# Substitutions in a minibinder against a TerB family protein

The target was a TerB family tellurite resistance protein from Vibrionaceae.

Target sequence: MLDILDIINEATKEANSFENHAAKDLSLEERLLYLQGIALVMNADGMIHPEEKEFIRILIKSFEMDESILESVVEFAQCPDKDTVQAFFRTFRRRPISQLFLFDALVMTRRDENVDERENAVVDKIAEQLEVLKGL

Starting minibinder: QISAEELIKKVEKFFDKVFKDAVEYVKRMAAKKKNEGADDDDDDDDDLEEEVKEVKEILEKHKDNMTDDFKKALKKLQ

Predicted complex (target, then binder):
């Protein structure tokens, strides 16, 4: 039986990366912060599941970054340092890219109807702090 | 074995649901922002509604782009 993440993972092996993610145009530091933010959402229940790691890997490839950073992104989410979290919000607050972040975070939380409550709470908190409706 | 057409429909439905949920988040945040302001001036309602419409357009383009990338990958697996 194939769920949507299994389908995405198989398709990713064939496709290599996705071509049209606008965050790929960000600086290296900004792309890393974006990935770290996504990993924070996925770690809401205290664990990043293998299929969630695969989706982070897909984003890494889409951002034209080295896949070797995956474990450091996961490690950040498991023990986030305060300065990096502050940099994430300072970097993305009130920018149009924060709306893409909201969408990608929801992709992760909607992959399975049974596990979205804790992740939704983290998405809500992050979206509120980013002020996704201010200053377009 | 599931056909490519069924896989494509599943991907489209999934990203459409994500889009709808994202739009609901944006609308709830807009309602919250309106309640936090001073309640004596209606001009801000038009600006906020326009901002929500602009955000919805950004989200829809991102949804379409990601959906298309996944569909291309699925067709290659066939």
């Amino acid at each position: 039986m194939l769920d949507i993440l299994d389908i995405i993972n198989e398709a990713t092996k064939e496709a290599n990366s996705f071509e049209n993610h606008a965050a790929k145009d960000l600086s290296l530091e900004e792309r890393l912060l974006y990935l770290q933010g996504i990993a924070l959402v996925m770690n809401a229940d205290g664990m990043i599941h293998p299929e969630e790691k695969e989706f982070i890997r897909i984003l890494i490839k889409s951002f034209e970054m080295d896949e070797s950073i995956l474990e450091s992104v996961v490690e950040f989410a498991q023990c986030p340092d305060k300065d990096t979290v502050q940099a994430f919000f300072r970097t993305f607050r009130r920018r149009p890219i924060s709306q893409l972040f909201l969408f990608d975070a929801l992709v992760m939380t909607r992959r399975d109807e049974n596990v979205d409550e804790r992740e939704n709470a983290v998405v809500d908190k992050i979206a509120e702090q980013l002020e996704v409706l201010k200053g377009l | 074995q599931i056909s490519a057409e069924e896989l494509i429909k599943k991907v489209e439905k999934f990203f459409d649901k994500v889009f709808k949920d994202a739009v609901e988040y944006v609308k709830r945040m807009a309602a919250k922002k309106k309640n936090e302001g001073a309640d004596d001036d209606d001009d801000d309602d038009d600006d906020l509604e326009e901002e929500v419409k602009e955000v919805k357009e950004i989200l829809e383009k991102h949804k379409d782009n990601m959906t298309d990338d996944f569909k291309k990958a699925l067709k290659k697996l066939q």

All structures and effects described here came from computational prediction, not from experiment.

## F14L, D21E and H62Y

In the binder's first helix, F14 lay against target I4, V107, R110 and R111, and D21 formed a salt bridge with target R110. In the second, H62 contacted target H21, L100 and F103 and hydrogen-bonded to D104. The predicted effect was strongly negative, and the mutant could not be placed reliably. Shrinking one well-surrounded ring while enlarging another may have spoiled the fit.

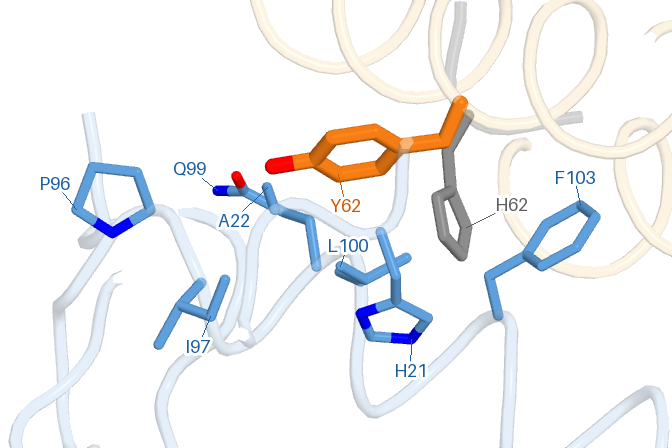
H62Y near target H21, L100 and F103, with the old side chain gray, the new one orange and target residues blue. Dashes in these pictures mark polar contacts in a single prediction; the description keeps to bonds found in a majority of the models.

## E51Y, H62Q and K76E

Binder E51 touched target L133 and L136 and hydrogen-bonded to the K134 backbone, H62 sat at target D104, and K76 rested against target E14. A large predicted loss followed. Q62 still hydrogen-bonded to D104, but Y51 retained only L136, and E76 put a negative charge beside E14. Repulsion and the missing backbone bond could both have contributed.

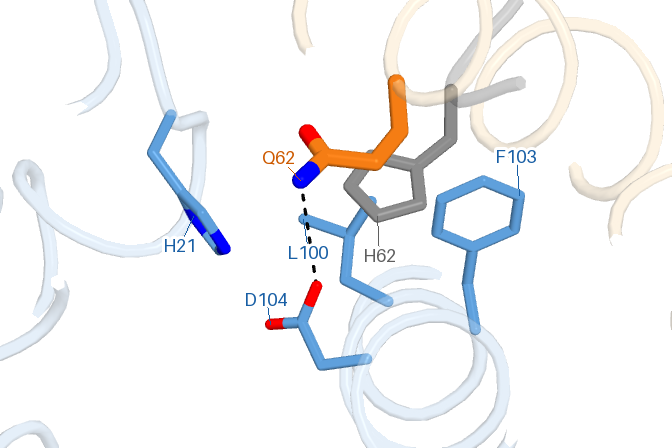
H62Q with target H21, L100, F103 and D104.

## V11Q, V18I and E51L

Binder V11 grazed target I4, V18 nestled among target F103, L106, V107 and R110, and E51 held the target's C-terminal loop. The predicted effect was sharply negative. I18 kept its neighbors, L51 lost the backbone bond, and Q11 brushed target I4 and I8. Binder F15, F70 and L74 also lost hydrophobic contacts, suggesting a wider loosening.

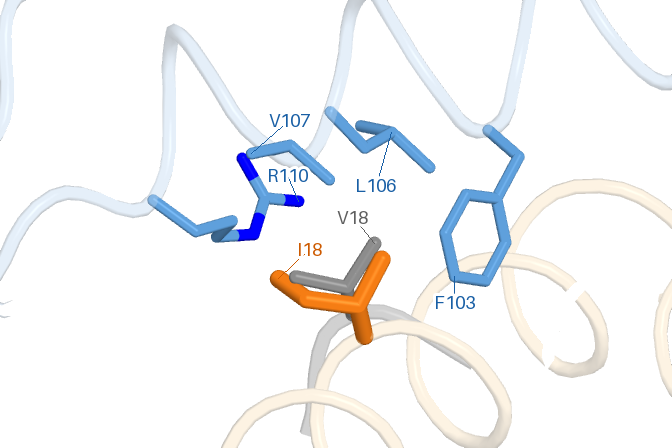
V18I with target F103, L106, V107 and R110.

## L7I, V18N and M66P

Binder L7 met target I7, while V18 and M66 both touched target F103. This mutant suffered a large predicted loss and had no dependable binding mode. Asparagine is poorly suited to a greasy patch, and proline removes a backbone hydrogen bond within a helix, so either was a plausible cause.

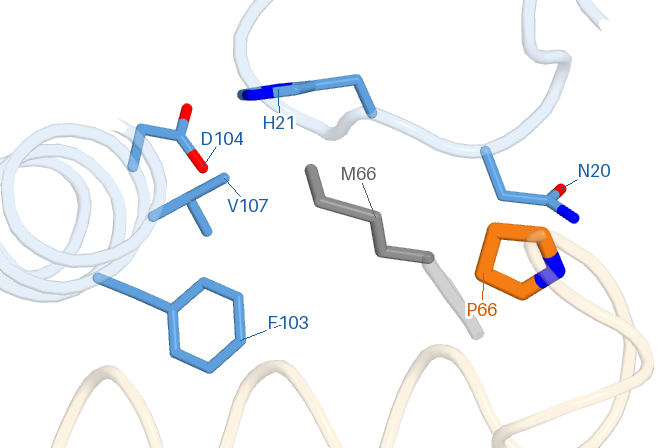
M66P, overlaid on the earlier design's pose, near target N20, H21, F103, D104 and V107.

## K63R, D69V and A73Y

Along the second helix, K63 touched target F103, D69 contacted target F18 and hydrogen-bonded to the E19 backbone, and A73 faced target A11. The predicted effect was negative. R63 stayed on F103, but V69 could not make the hydrogen bond. Y73 spread over target E10, A11 and E14 as binder K76 and L77 lost contacts there, so the ring may have crowded its neighbors.

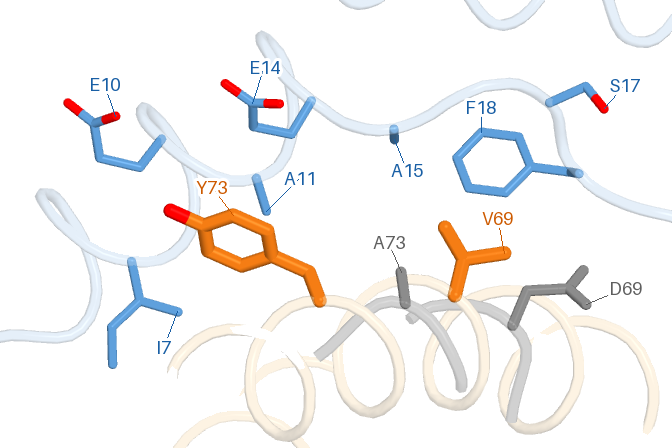
D69V and A73Y with target E10, A11, E14 and F18.

## V52R, F70Y and K72L

Binder V52 lay against target L133, F70 against target I8 and F18, and K72 only skimmed target E19. The model predicted a heavy loss and found no convincing complex. The substitutions brought a charge and a hydroxyl to hydrophobic contacts, which was probably costly.

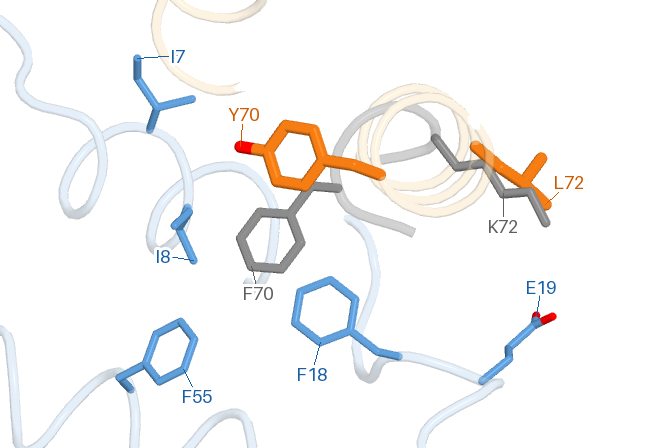
F70Y and K72L, overlaid on the earlier design's pose, near target I7, I8, F18, E19 and F55.

## L77Q

L77, near the binder's C-terminus, leaned on target E10 and E14. Replacing it gave a predicted gain, and this mutant became the working design. Q77 touched target A11 and hydrogen-bonded to its backbone; an amide presumably suited this acidic edge better than leucine. Contacts also shifted farther away, with binder F15 reaching target I8 and F70 leaving target F18.

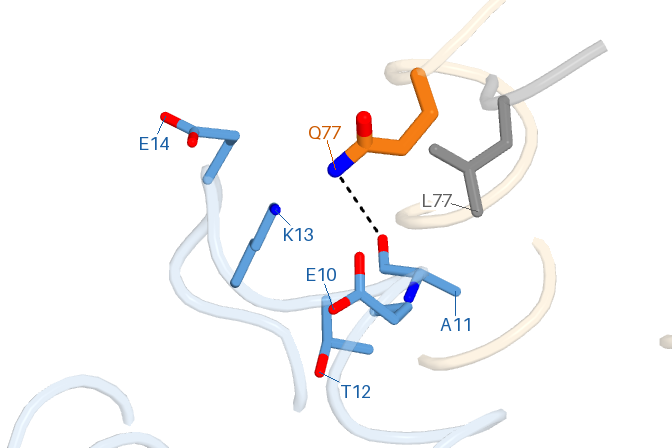
L77Q beside target E10, A11 and E14.

## E51D, M66L and Q77W

In the working design, E51 hydrogen-bonded to the backbone of target K134 and G135, M66 touched target F18 and F103, and Q77 bonded to the target A11 backbone. The predicted effect was strongly negative, leaving the binder's position uncertain. The shorter aspartate may have fallen short of the loop, and tryptophan may have been too bulky to stand in for the amide.

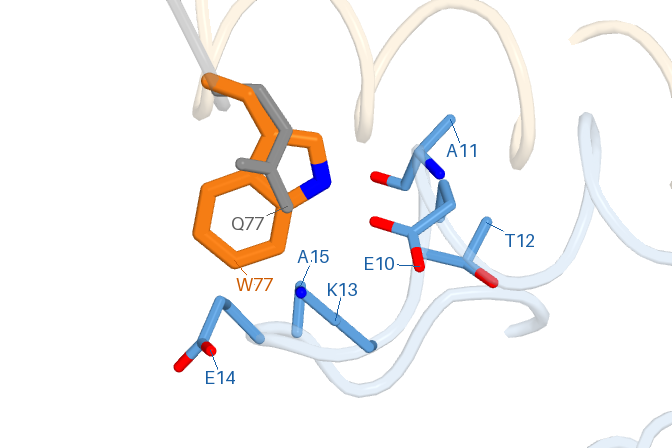
Q77W, overlaid on the earlier design's pose, beside target E10 through A15.

## F19R, K32Q and L59M

Binder F19 made glancing contact with target F103, K32 paired with target E128, and L59 rested on target Q99. The outcome was a large predicted loss, without a trustworthy complex. Glutamine could not preserve the salt bridge, and arginine in place of a mostly inward-facing phenylalanine, if that was F19's role, could have disturbed the binder's fold.

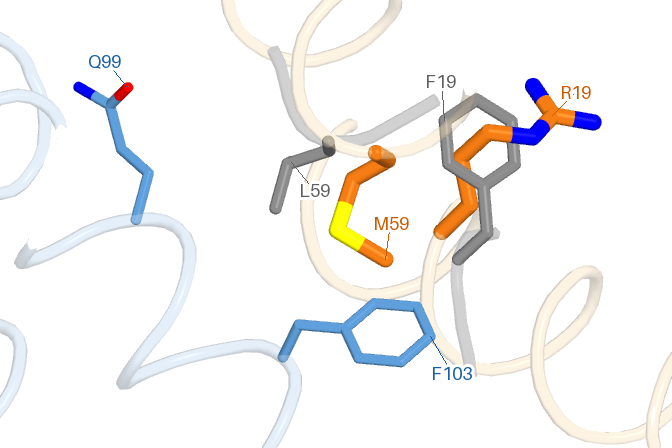
L59M and F19R, overlaid on the earlier design's pose, with target Q99 and F103.

## Y25I, M29Q and E60R

Binder Y25 contacted target L102, D124 and A127 and hydrogen-bonded to the D124 backbone. M29 touched target E131 and V132, while E60 had no consistent partner. Together the substitutions had a positive predicted effect, and all were carried into the working design, alongside Q77.

I25 settled against target L102 and L106, Q29 hydrogen-bonded to the target A127 backbone, and R60 remained unengaged. Binder E54 and V55 picked up target L136 and L133, respectively. A compact hydrophobe on the leucines and an amide at the backbone seemed a good match, though no substitution was tested alone.

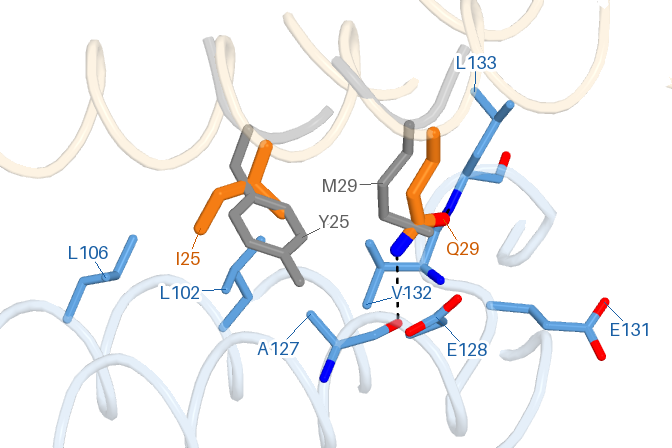
Y25I and M29Q with target L102, L106, A127, E131 and V132.

## L74M

Binder L74 touched target A11. The predicted effect of methionine was essentially neutral, and the working design kept leucine. M74 made the same contact, although binder F70 lost target I7. This small surface apparently accepted either hydrophobic side chain.

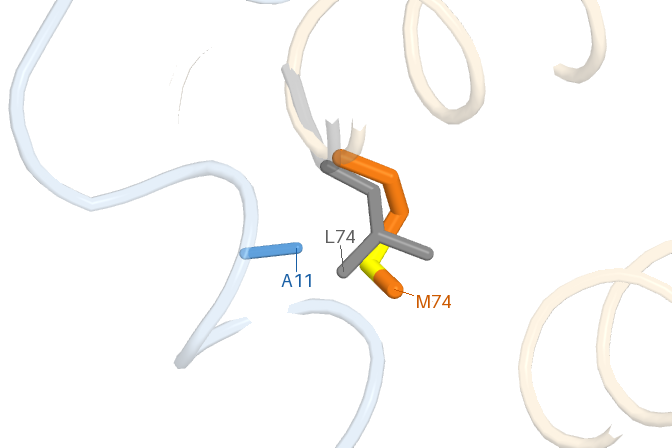
L74M with target A11.

## L59Y, K72H and L74P

Binder L59 lay on target Q99, K72 now formed a salt bridge with target E19, and L74 met target A11. A steep predicted loss resulted, and no reliable arrangement emerged. Proline probably distorted the helix, while histidine would have weakened the charge pair and tyrosine needed more room.

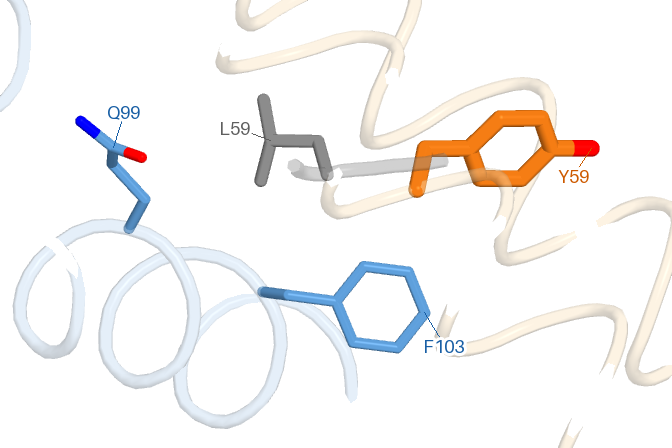
L59Y, overlaid on the earlier design's pose, with target Q99 and F103.

## K32R, L74I and Q77Y

Binder K32 paired with target E128, L74 and Q77 touched target A11, and Q77's hydrogen bond now went to the target E10 backbone. The predicted effect was strongly negative. R32 and I74 preserved their contacts, but Y77 lay across target E10 and E14 without the bond, and binder V11 and F15 lost target I8. As in the Q77W mutant, replacing the amide with a ring was a likely contributor.

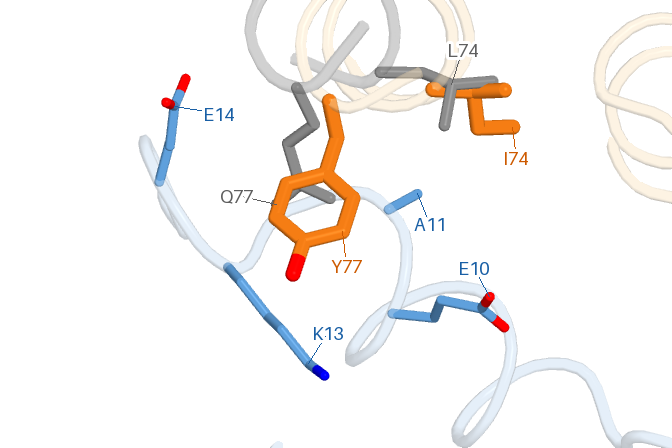
Q77Y and L74I with target E10, A11, K13 and E14.

## F70L

Binder F70 covered target I7, I8 and A11. This substitution alone produced a large predicted loss. L70 made no lasting target contact, the binder shifted, and its F14 lost target I8. Leucine was hydrophobic but apparently too small to fill the space that the ring had occupied.

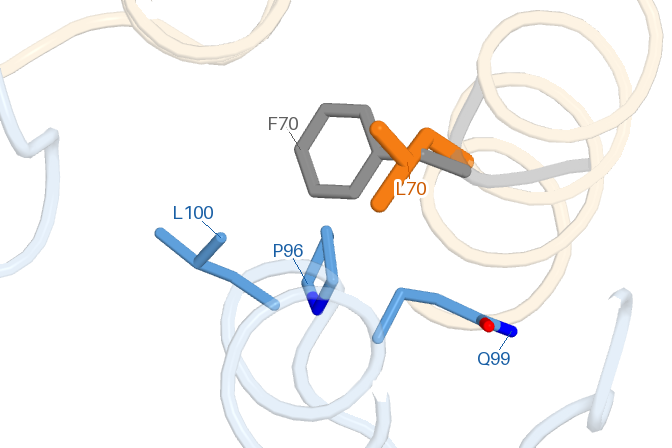
F70L, with the old binder overlaid on the new pose and target P96, Q99 and L100 drawn.

## L7I, E51N and F70W

Binder L7 and F70 both touched target I7, with F70 extending to I8 and A11, and E51 now formed a salt bridge with target K134. The predicted effect was negative. W70 contacted target I8, A11, T12, F18 and F55, but the binder's new isoleucine scarcely reached target I7, and N51 exchanged the salt bridge for a bond to the target L133 backbone. The larger ring's reach evidently did not offset the other changes, and may itself have strained the fit.

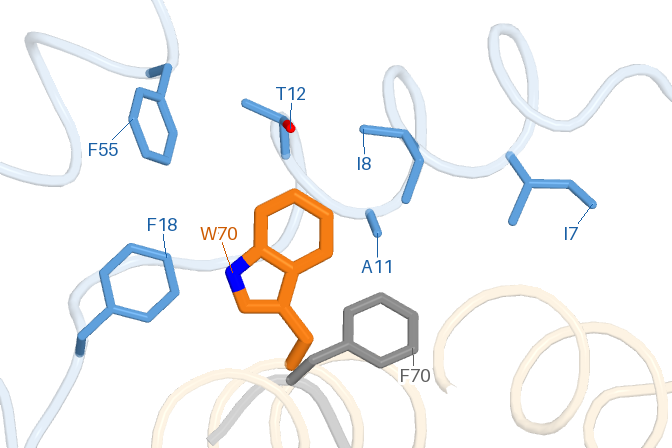
F70W with target I7, I8, A11, T12, F18 and F55.

## K10E, K17Q and K32Y

Binder K10 brushed target I4 and I7, K17 sat near the similarly charged target R110, and K32 paired with target E128. The mutant showed a predicted loss. Binder E10 touched target I7, while Q17 and Y32 had no stable partners. Losing the salt bridge, along with binder D69's hydrogen bonds to target N20, may have outweighed any relief of repulsion.

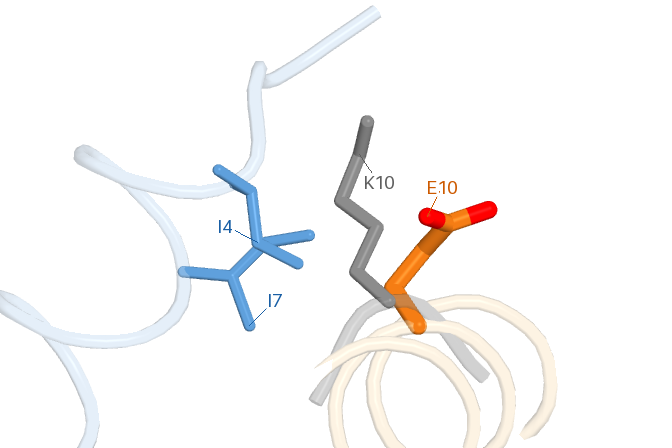
K10E with target I4 and I7.

## The final design and what the target favors

The best design combined L77Q with Y25I, M29Q and E60R. It showed a large predicted gain over the start, and its interface was modelled with confidence.

Final minibinder: QISAEELIKKVEKFFDKVFKDAVEIVKRQAAKKKNEGADDDDDDDDDLEEEVKEVKEILRKHKDNMTDDFKKALKKQQ

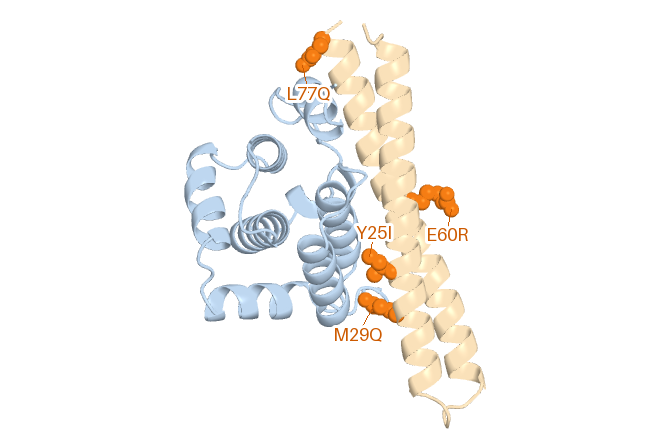
The final complex, with the target pale blue, the binder pale orange and side chains that differ from the start as orange spheres.

The predictions favored a hydrophobic center, with binder F14, F15 and V18 covering target I8, F103, L106 and V107, and a compact aliphatic residue at position 25 against target L102 and L106. The clearest requirement was phenylalanine at binder position 70, over target I7, I8 and A11. Position 74 tolerated leucine or methionine.

Around that center, the models favored polar side chains with specific partners: binder Q77 and Q29 at the target backbone, H62 at target D104, and D69 at the target's E19–N20 loop. Salt bridges joined binder D21, R28, K32, E51 and K72 to target R110, D124, E128, K134 and E19, respectively.

The predictions argued against shrinking F70 and, less directly, against helical prolines, polar groups at hydrophobic contacts, aromatic rings at position 77, and replacing K32, E51 or H62. Those latter cautions came from combined substitutions, so the blame could not be assigned to single residues.